Researcher: The target is bacterial L-rhamnose mutarotase: MAESIRKAFVLKLKPDALEQYIHWHDNIWPELQQEIARQGIAEITLFQLDDMVFLHSRVTDAAAWTRLWNSDVHHRWGELMNPLMHYRDDGVVDSRELREIWHFTPAAAS

The starting antibody Fv, numbered sequentially along each chain, is: VH: QVQLVQSGAEVKKPGSSVKVSCKASGGISEVNVFSWVRQAPGQGLEWMGWISVFYGTANYAQKFQGRVIITADESSNTAYMELNSLKSEDTAVYYCAKRVYPDPDGDPPGPGGWSIIWGQGTMVTVSS VL: DIVLTQTPLSLPVSLGDQASISCRSSQSTEDFIPPAIMHWYLQKPGQSPKLLIYKTSNRASGVPDRFSGSGSGTDFTLKISRVEAEDLGVYFCSQELQYKKWTFGAGTKLELK

Backbone model:
Amino acid sequence: MAESIRKAFVLKLKPDALEQYIHWHDNIWPELQQEIARQGIAEITLFQLDDMVFLHSRVTDAAAWTRLWNSDVHHRWGELMNPLMHYRDDGVVDSRELREIWHFTPAAAS
Amino acid sequence: QVQLVQSGAEVKKPGSSVKVSCKASGGISEVNVFSWVRQAPGQGLEWMGWISVFYGTANYAQKFQGRVIITADESSNTAYMELNSLKSEDTAVYYCAKRVYPDPDGDPPGPGGWSIIWGQGTMVTVSS
Amino acid sequence: DIVLTQTPLSLPVSLGDQASISCRSSQSTEDFIPPAIMHWYLQKPGQSPKLLIYKTSNRASGVPDRFSGSGSGTDFTLKISRVEAEDLGVYFCSQELQYKKWTFGAGTKLELK
Repeated sequence: MAESIRKAFVLKLKPDALEQYIHWHDNIWPELQQEIARQGIAEITLFQLDDMVFLHSRVTDAAAWTRLWNSDVHHRWGELMNPLMHYRDDGVVDSRELREIWHFTPAAAS
Repeated sequence: QVQLVQSGAEVKKPGSSVKVSCKASGGISEVNVFSWVRQAPGQGLEWMGWISVFYGTANYAQKFQGRVIITADESSNTAYMELNSLKSEDTAVYYCAKRVYPDPDGDPPGPGGWSIIWGQGTMVTVSS
Repeated sequence: DIVLTQTPLSLPVSLGDQASISCRSSQSTEDFIPPAIMHWYLQKPGQSPKLLIYKTSNRASGVPDRFSGSGSGTDFTLKISRVEAEDLGVYFCSQELQYKKWTFGAGTKLELK
């Protein structure tokens, strides 16, 4: 009876980085897959529009992403991904958490 | 254990350039990254930039844009930092640093996960 | 740009004392995705910095358990439960932003009274 929580982010890639970004996800490290599962992230879907990538996830608790980001394997993944990210003029990677404003699950049919 | 060994001290004249090397004994992977930090005498630490050896791309602190070039040679596992148009204010110890992760086959395995290893430093003196 | 403010800048102690060093960031680490990461270093005279605490509270390999780190948001603390002679030197807090950009505090000199 664990209630799933949703976490979503938007990030922006450098021009021409999308194919490399997809390549790394198509060849995701097995160790990272294991860490994602261990930290309570049940599902990740990536959607693309132009240079934006929208990440939607289902997680077991609100701290799941923080635990993943603190892991050694994700830190290594971040070092691999960071060069593909767009940087704002202040030098910060252009990514943000999305606020959930509505959620609906229809009742199961009997 | 990963170690970083830097090139020796240098004395330079204003307006010249310096190129410091940093050889790592390990840490070769897709996430092979070297960072550069300097410390002027009696001063704190100042980040200069980093390079991803795999991508061959570097990123620089805004203060050093246009004057610093960070490169790497993957085959020798060596990073280089070149600082141009030297001024007396560039007199400092220049460090390279590298993040390393626990070797899962290493003995003994560390309890803390990963570490950041620093080179011994290279003193660059700029004087007329 | 982020500024890390360490207090105190000089901390005179007797051996065996507890020591506490504060690091305050001008912007919350949680304002970034992923959050910024805080580290602590010790630098002894004539030596390179050595990592003591990474990711706020994790001791680096070989660091004694008398060192501990804590904090969140803008406020971070390094504590030494019983100062030993080998602990003397300058302590730096450091922020790692998005795996690449590093910022350092000005340092706290831990020295004998």

Modeller: All structures and binding outcomes here come from computational prediction, not measurement.

Researcher: Does combining heavy-chain Y55→V with light-chain E96→D and L97→R reduce binding?

Modeller: Yes, predicted binding falls sharply, with no reliable pose. In the parent, heavy-chain Y55 lies against target L80, P83 and L84 and hydrogen-bonds to W24, while light-chain E96 hydrogen-bonds to target H75. Shorter side chains may not reach, but no single mutation can be blamed.

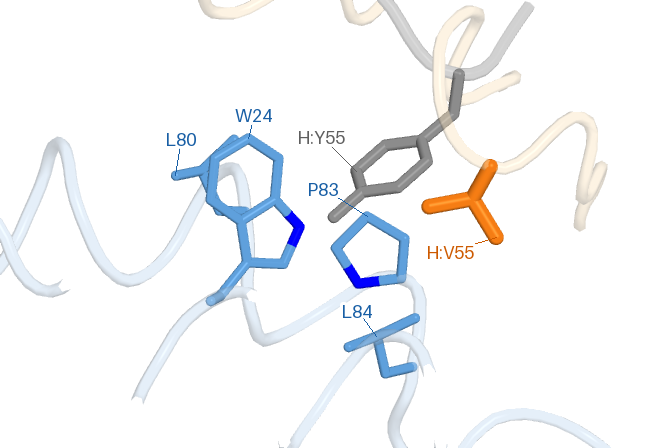
Heavy-chain Y55→V near target W24, L80, P83 and L84, with the old side chain gray, the new orange and the target's residues blue. In every panel, a dashed line is a polar contact in that particular model; only those that persist from model to model count as bonds in the text.

Researcher: Any binding benefit from heavy-chain S29→D?

Modeller: Yes, a predicted benefit. This CDR-H1 serine has no stable contact, whereas aspartate forms a salt bridge with target R76, the likely source of the gain. Neighbouring heavy-chain E30 also meets target L80. This becomes the parent.

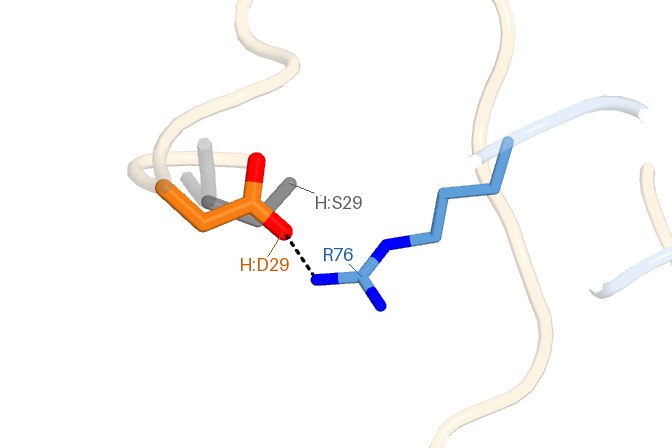
Heavy-chain S29→D beside target R76.

Researcher: Could heavy-chain F54→Y, T57→I and R99→T together boost binding?

Modeller: Yes, they likely do, and all three carry forward. In CDR-H2, Y54 keeps the contact with target W24, and I57 settles against target P83, which threonine only grazes. In CDR-H3, T99 gives up arginine's salt bridge to target E79. Better nonpolar packing may compensate, though the credit is shared.

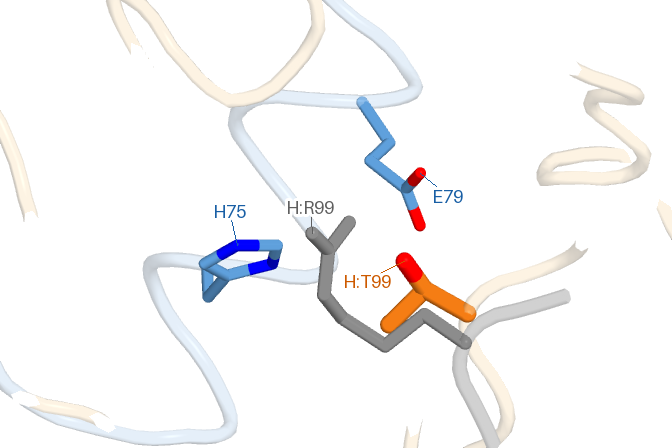
Heavy-chain R99→T near target H75 and E79.

Researcher: Would you expect heavy-chain Y54→D to loosen the hold?

Modeller: No, the modelled hold is about unchanged, so the parent stays. The ring's contact with target W24 disappears, while light-chain K100 gains a salt bridge to target E79. The ring seems dispensable.

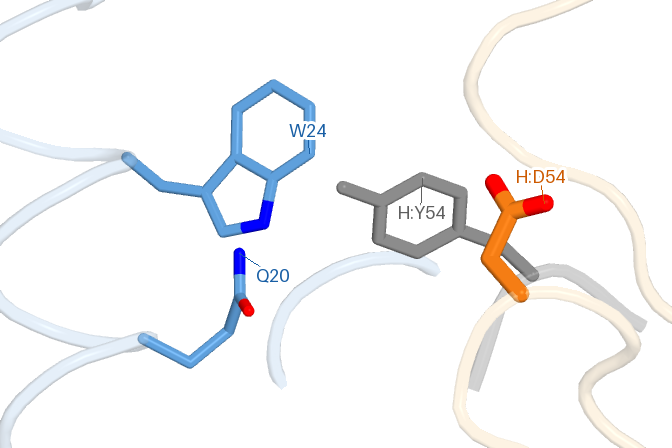
Heavy-chain Y54→D near target Q20 and W24.

Researcher: Does heavy-chain S52→N with light-chain Y99→R give better affinity than the parent has?

Modeller: No, poorer predicted affinity. Heavy-chain N52 adds a hydrogen bond to the backbone of target E79. Light-chain R99 keeps tyrosine's contacts with target H74, H75 and G78 and adds a bond to the W69 backbone. These gains don't explain the decline.

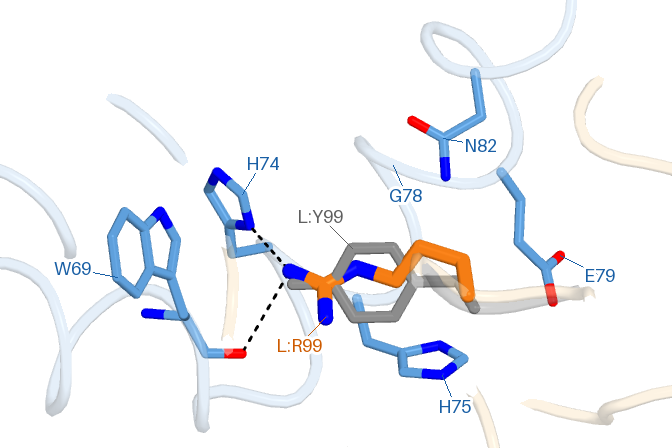
Light-chain Y99→R among target W69, H74, H75, G78 and N82.

Researcher: Is heavy-chain V33→I and Y101→H with light-chain I33→V a downgrade?

Modeller: Yes, a large predicted downgrade, without a dependable pose. In CDR-H3, the parent's Y101 hydrogen-bonds to target H75 and E79 and rests against R76. Light-chain I33 nestles against target F9 and W69. Shrinking either could be costly, and heavy-chain V33, which only brushes target E79, changes too.

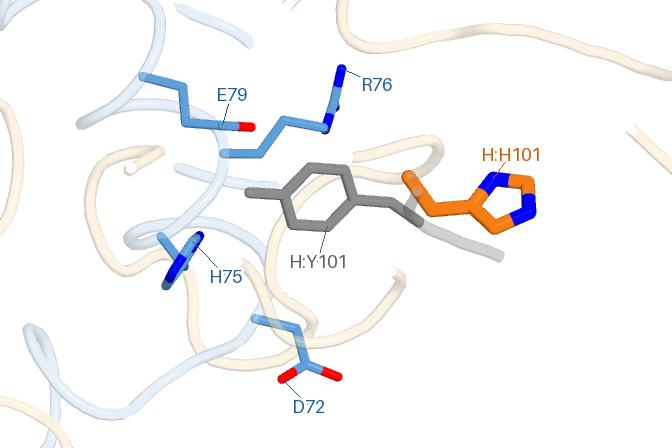
Heavy-chain Y101→H overlaid on the parent's pose, near target H75, R76 and E79.

Researcher: Do heavy-chain S52→R and Y55→N with light-chain L97→I reduce binding?

Modeller: Yes, greatly, in the prediction, and no trustworthy pose emerges. Arginine may crowd target P83, where serine fits, and asparagine lacks the ring that covers target L80 and L84. Light-chain L97 has little contact to lose.

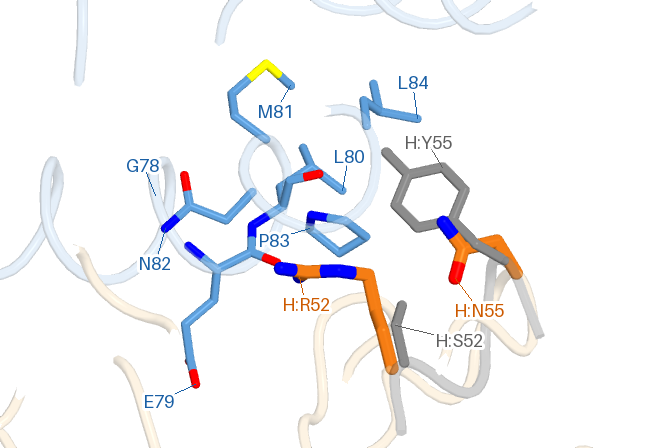
Heavy-chain Y55→N and S52→R overlaid on the parent's pose, near target L80, P83 and L84.

Researcher: Any benefit from heavy-chain V31→T?

Modeller: No predicted benefit or harm, so valine stays. Threonine keeps the contacts with target W29 and R76 but drops E79 and L80. Its similar size and branching may be enough here.

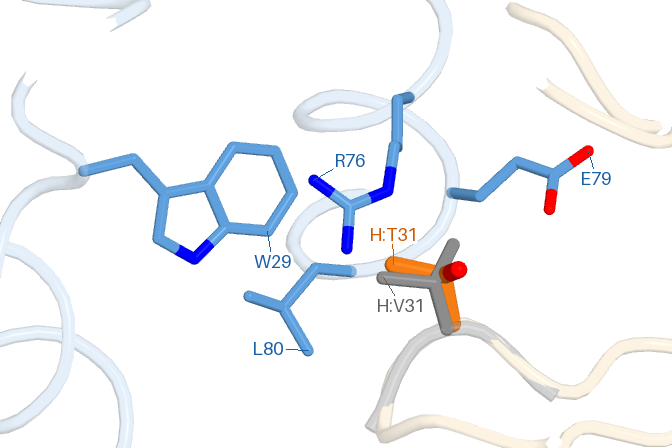
Heavy-chain V31→T near target W29, R76, E79 and L80.

Researcher: Could heavy-chain I57→V and Y101→N with light-chain P34→K boost binding?

Modeller: No, they likely reduce it severely, and the pose is unresolved. Each replaces a contacting residue: heavy-chain I57 at target P83, heavy-chain Y101 at target H75 and E79, and light-chain P34 at target W69. The tyrosine is again suspect, but isn't isolated.

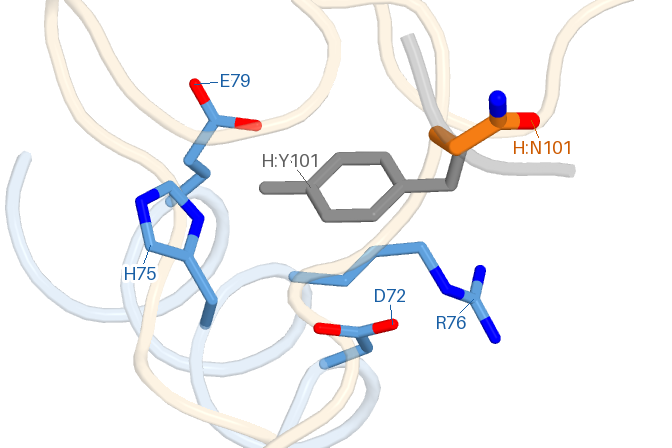
Heavy-chain Y101→N overlaid on the parent's pose, near target H75, R76 and E79.

Researcher: Would you expect heavy-chain E30→I and I57→H to loosen the hold?

Modeller: Yes, the computed hold loosens. Isoleucine at 30 still touches target W24 but loses glutamate's hydrogen bond to W29 and its contact with L80. Histidine at 57 only skims target K14 and P83. Either loss could matter.

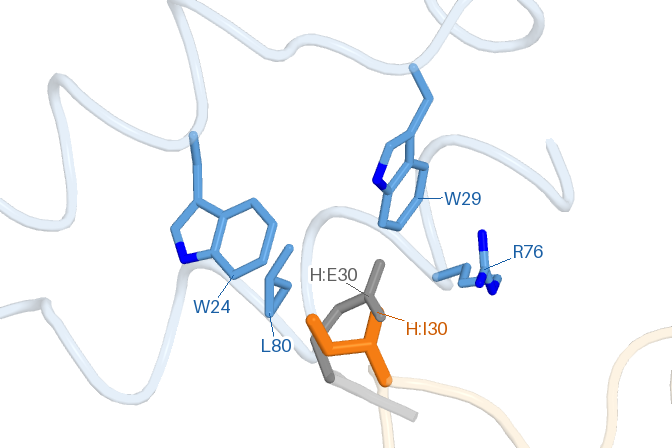
Heavy-chain E30→I near target W24, W29 and L80.

Researcher: Does heavy-chain Y55→F with light-chain E96→N improve on the parent's affinity?

Modeller: No, predicted affinity is far poorer, with no credible pose. Phenylalanine lacks the hydroxyl that bonds to target W24 and the L80 backbone. Asparagine shortens and neutralizes the CDR-L3 partner of target H75. This step cannot separate the two.

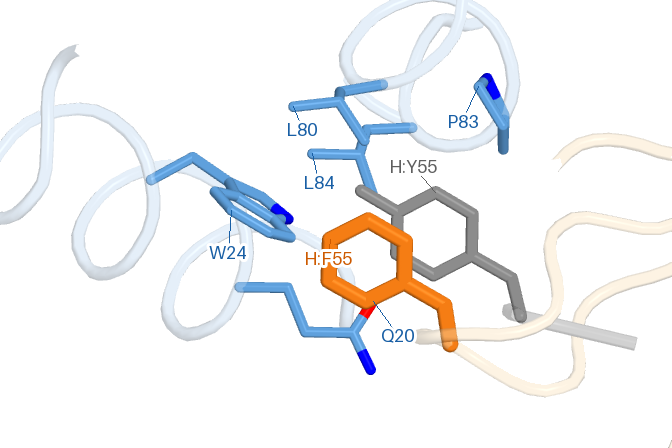
Heavy-chain Y55→F near target W24, L80, P83 and L84.

Researcher: Should heavy-chain Y101→A alone be considered a downgrade?

Modeller: Yes, a steep predicted downgrade that leaves the pose uncertain. Alanine can neither cover target H75, R76 and E79 nor supply tyrosine's hydrogen bonds. This isolates the position, and suggests that losing tyrosine also hurts the histidine and asparagine variants.

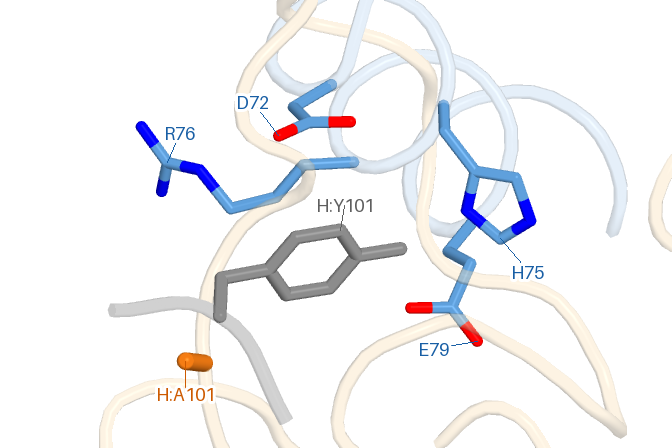
Heavy-chain Y101→A overlaid on the parent's pose, near target H75, R76 and E79.

Researcher: Do heavy-chain V33→Y and Y54→V reduce binding?

Modeller: Yes, they reduce predicted binding. Y33 reaches target P83 and bonds to the E79 backbone, but heavy-chain S52 loses P83 and light-chain K100 loses its own bond to that backbone. V54 gives up target W24. Since aspartate is tolerated at 54, crowding by Y33 seems the likelier cause.

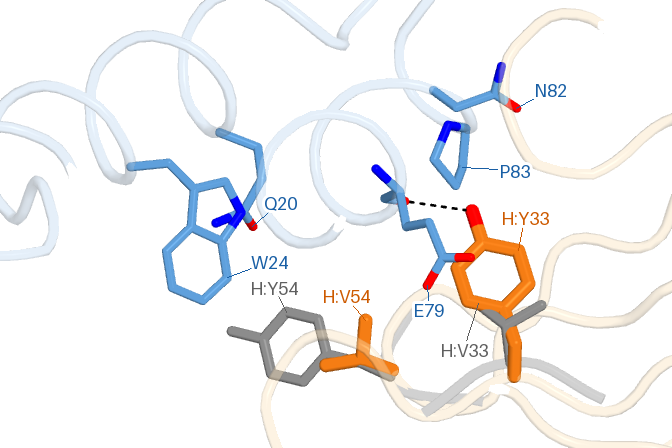
Heavy-chain V33→Y and Y54→V near target W24, E79 and P83.

Researcher: Any benefit from light-chain Q98→S and K100→L?

Modeller: Yes, a large predicted benefit, making this the new parent. In CDR-L3, S98 preserves the hydrogen bonds to target N82 and V93. L100 loses lysine's bond to the target E79 backbone but still lies against E79 and P83, and light-chain L97 and K101 gain contacts with target V92 and G91. The loop may seat better with a smaller residue and a nonpolar one, though neither is tested alone.

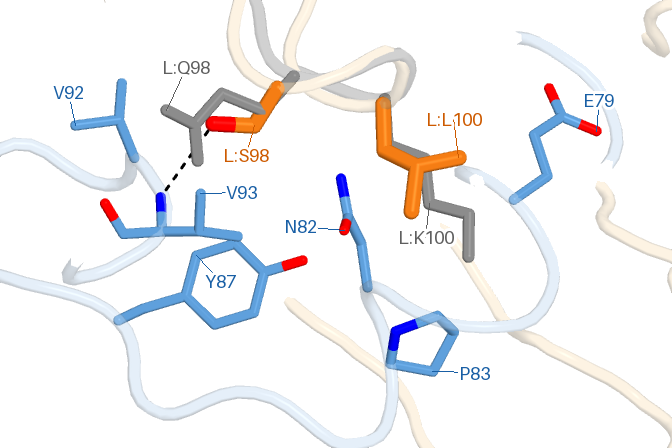
Light-chain Q98→S and K100→L near target E79, N82, P83 and V93.

Researcher: Could heavy-chain S52→F with light-chain L100→I boost binding?

Modeller: No, it likely reduces binding considerably. Heavy-chain F52 spreads over target E79, L80 and P83, while heavy-chain I57 loses P83. Light-chain I100 also trades target P83 for Y87. The bulky ring may displace its neighbours, or isoleucine's branching may fit poorly.

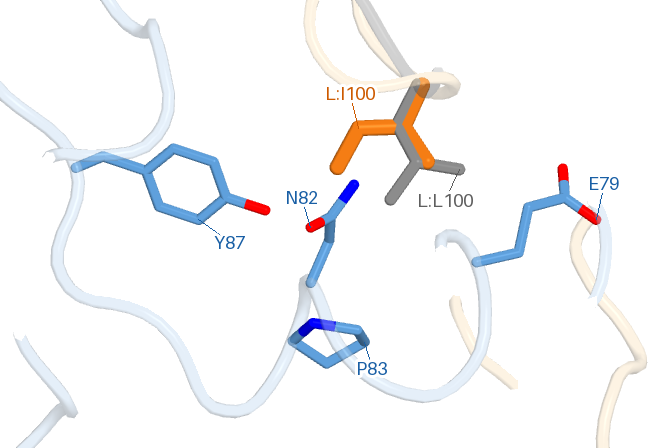
Light-chain L100→I near target E79, P83 and Y87.

Researcher: Would you expect heavy-chain S52→R alone to loosen the hold?

Modeller: Yes, the modelled hold loosens greatly. Serine's contact with target P83 goes, arginine finds no lasting partner, and the pose moves. Heavy-chain Y54 loses target W24, and Y55 loses both hydrogen bonds. There seems to be little room at 52, consistent with the asparagine and phenylalanine variants.

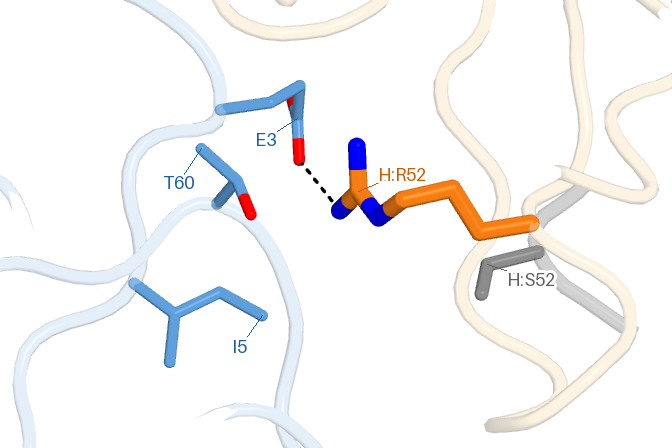
Heavy-chain S52→R with the parent overlaid on the new pose, showing target E3, I5 and T60.

Researcher: Does heavy-chain Y55→F alone give better affinity than the parent has?

Modeller: No, about equal predicted affinity, so tyrosine stays. Both hydrogen bonds and the target P83 contact go, yet the ring still meets target Q20, L80 and L84. The hydroxyl appears optional. That points to light-chain E96→N in the earlier pairing, although that step has a different parent.

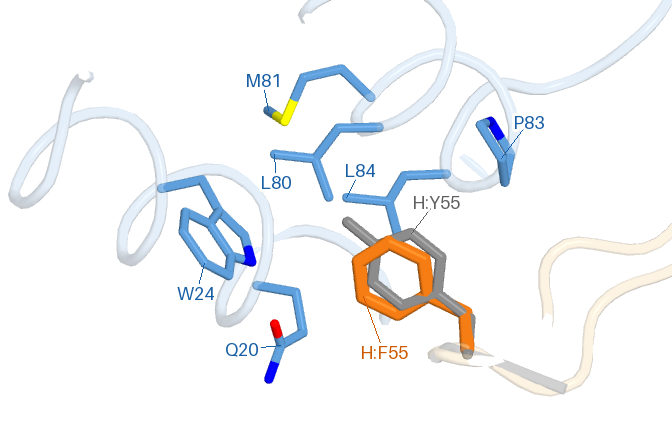
Heavy-chain Y55→F near target Q20, W24, L80 and L84.

Researcher: Which design is best overall?

Modeller: The one carrying heavy-chain S29→D, F54→Y, T57→I and R99→T with light-chain Q98→S and K100→L. It is predicted to bind far better than the start, with a confident interface: VH: QVQLVQSGAEVKKPGSSVKVSCKASGGIDEVNVFSWVRQAPGQGLEWMGWISVYYGIANYAQKFQGRVIITADESSNTAYMELNSLKSEDTAVYYCAKTVYPDPDGDPPGPGGWSIIWGQGTMVTVSS VL: DIVLTQTPLSLPVSLGDQASISCRSSQSTEDFIPPAIMHWYLQKPGQSPKLLIYKTSNRASGVPDRFSGSGSGTDFTLKISRVEAEDLGVYFCSQELSYLKWTFGAGTKLELK

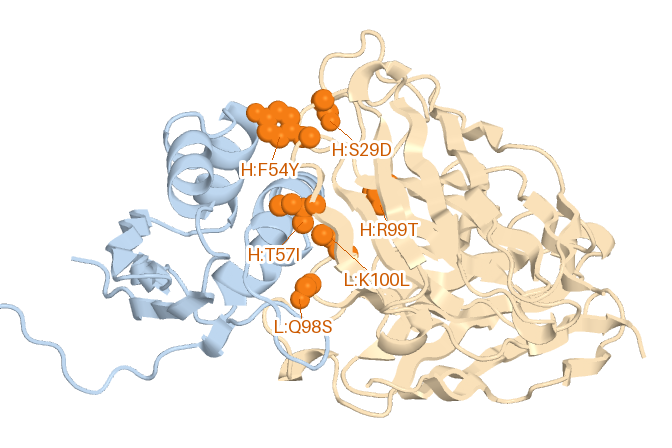
The final complex, with the target pale blue, the binder pale orange and side chains that differ from the start as orange spheres.

Researcher: What does this target want from a binder?

Modeller: The predictions favor close coverage of the target's helical stretch from H75 to L84. That means tyrosine at heavy-chain 101 against target H75 and E79, an acid at heavy-chain 29 facing target R76, and probably an aromatic ring at heavy-chain 55 over target L80 and L84. Around target P83, they favor small serine at heavy-chain 52 with nonpolar heavy-chain I57 and light-chain L100, accompanied by light-chain S98. The evidence for those last three comes from combined mutations, as does the case for keeping light-chain E96 beside target H75.

Heavy-chain 54 can spare its ring, and heavy-chain 31 accepts threonine. The predictions argue against shrinking heavy-chain Y101, enlarging heavy-chain S52, or adding hydrogen bonds at the expense of neighbouring contacts.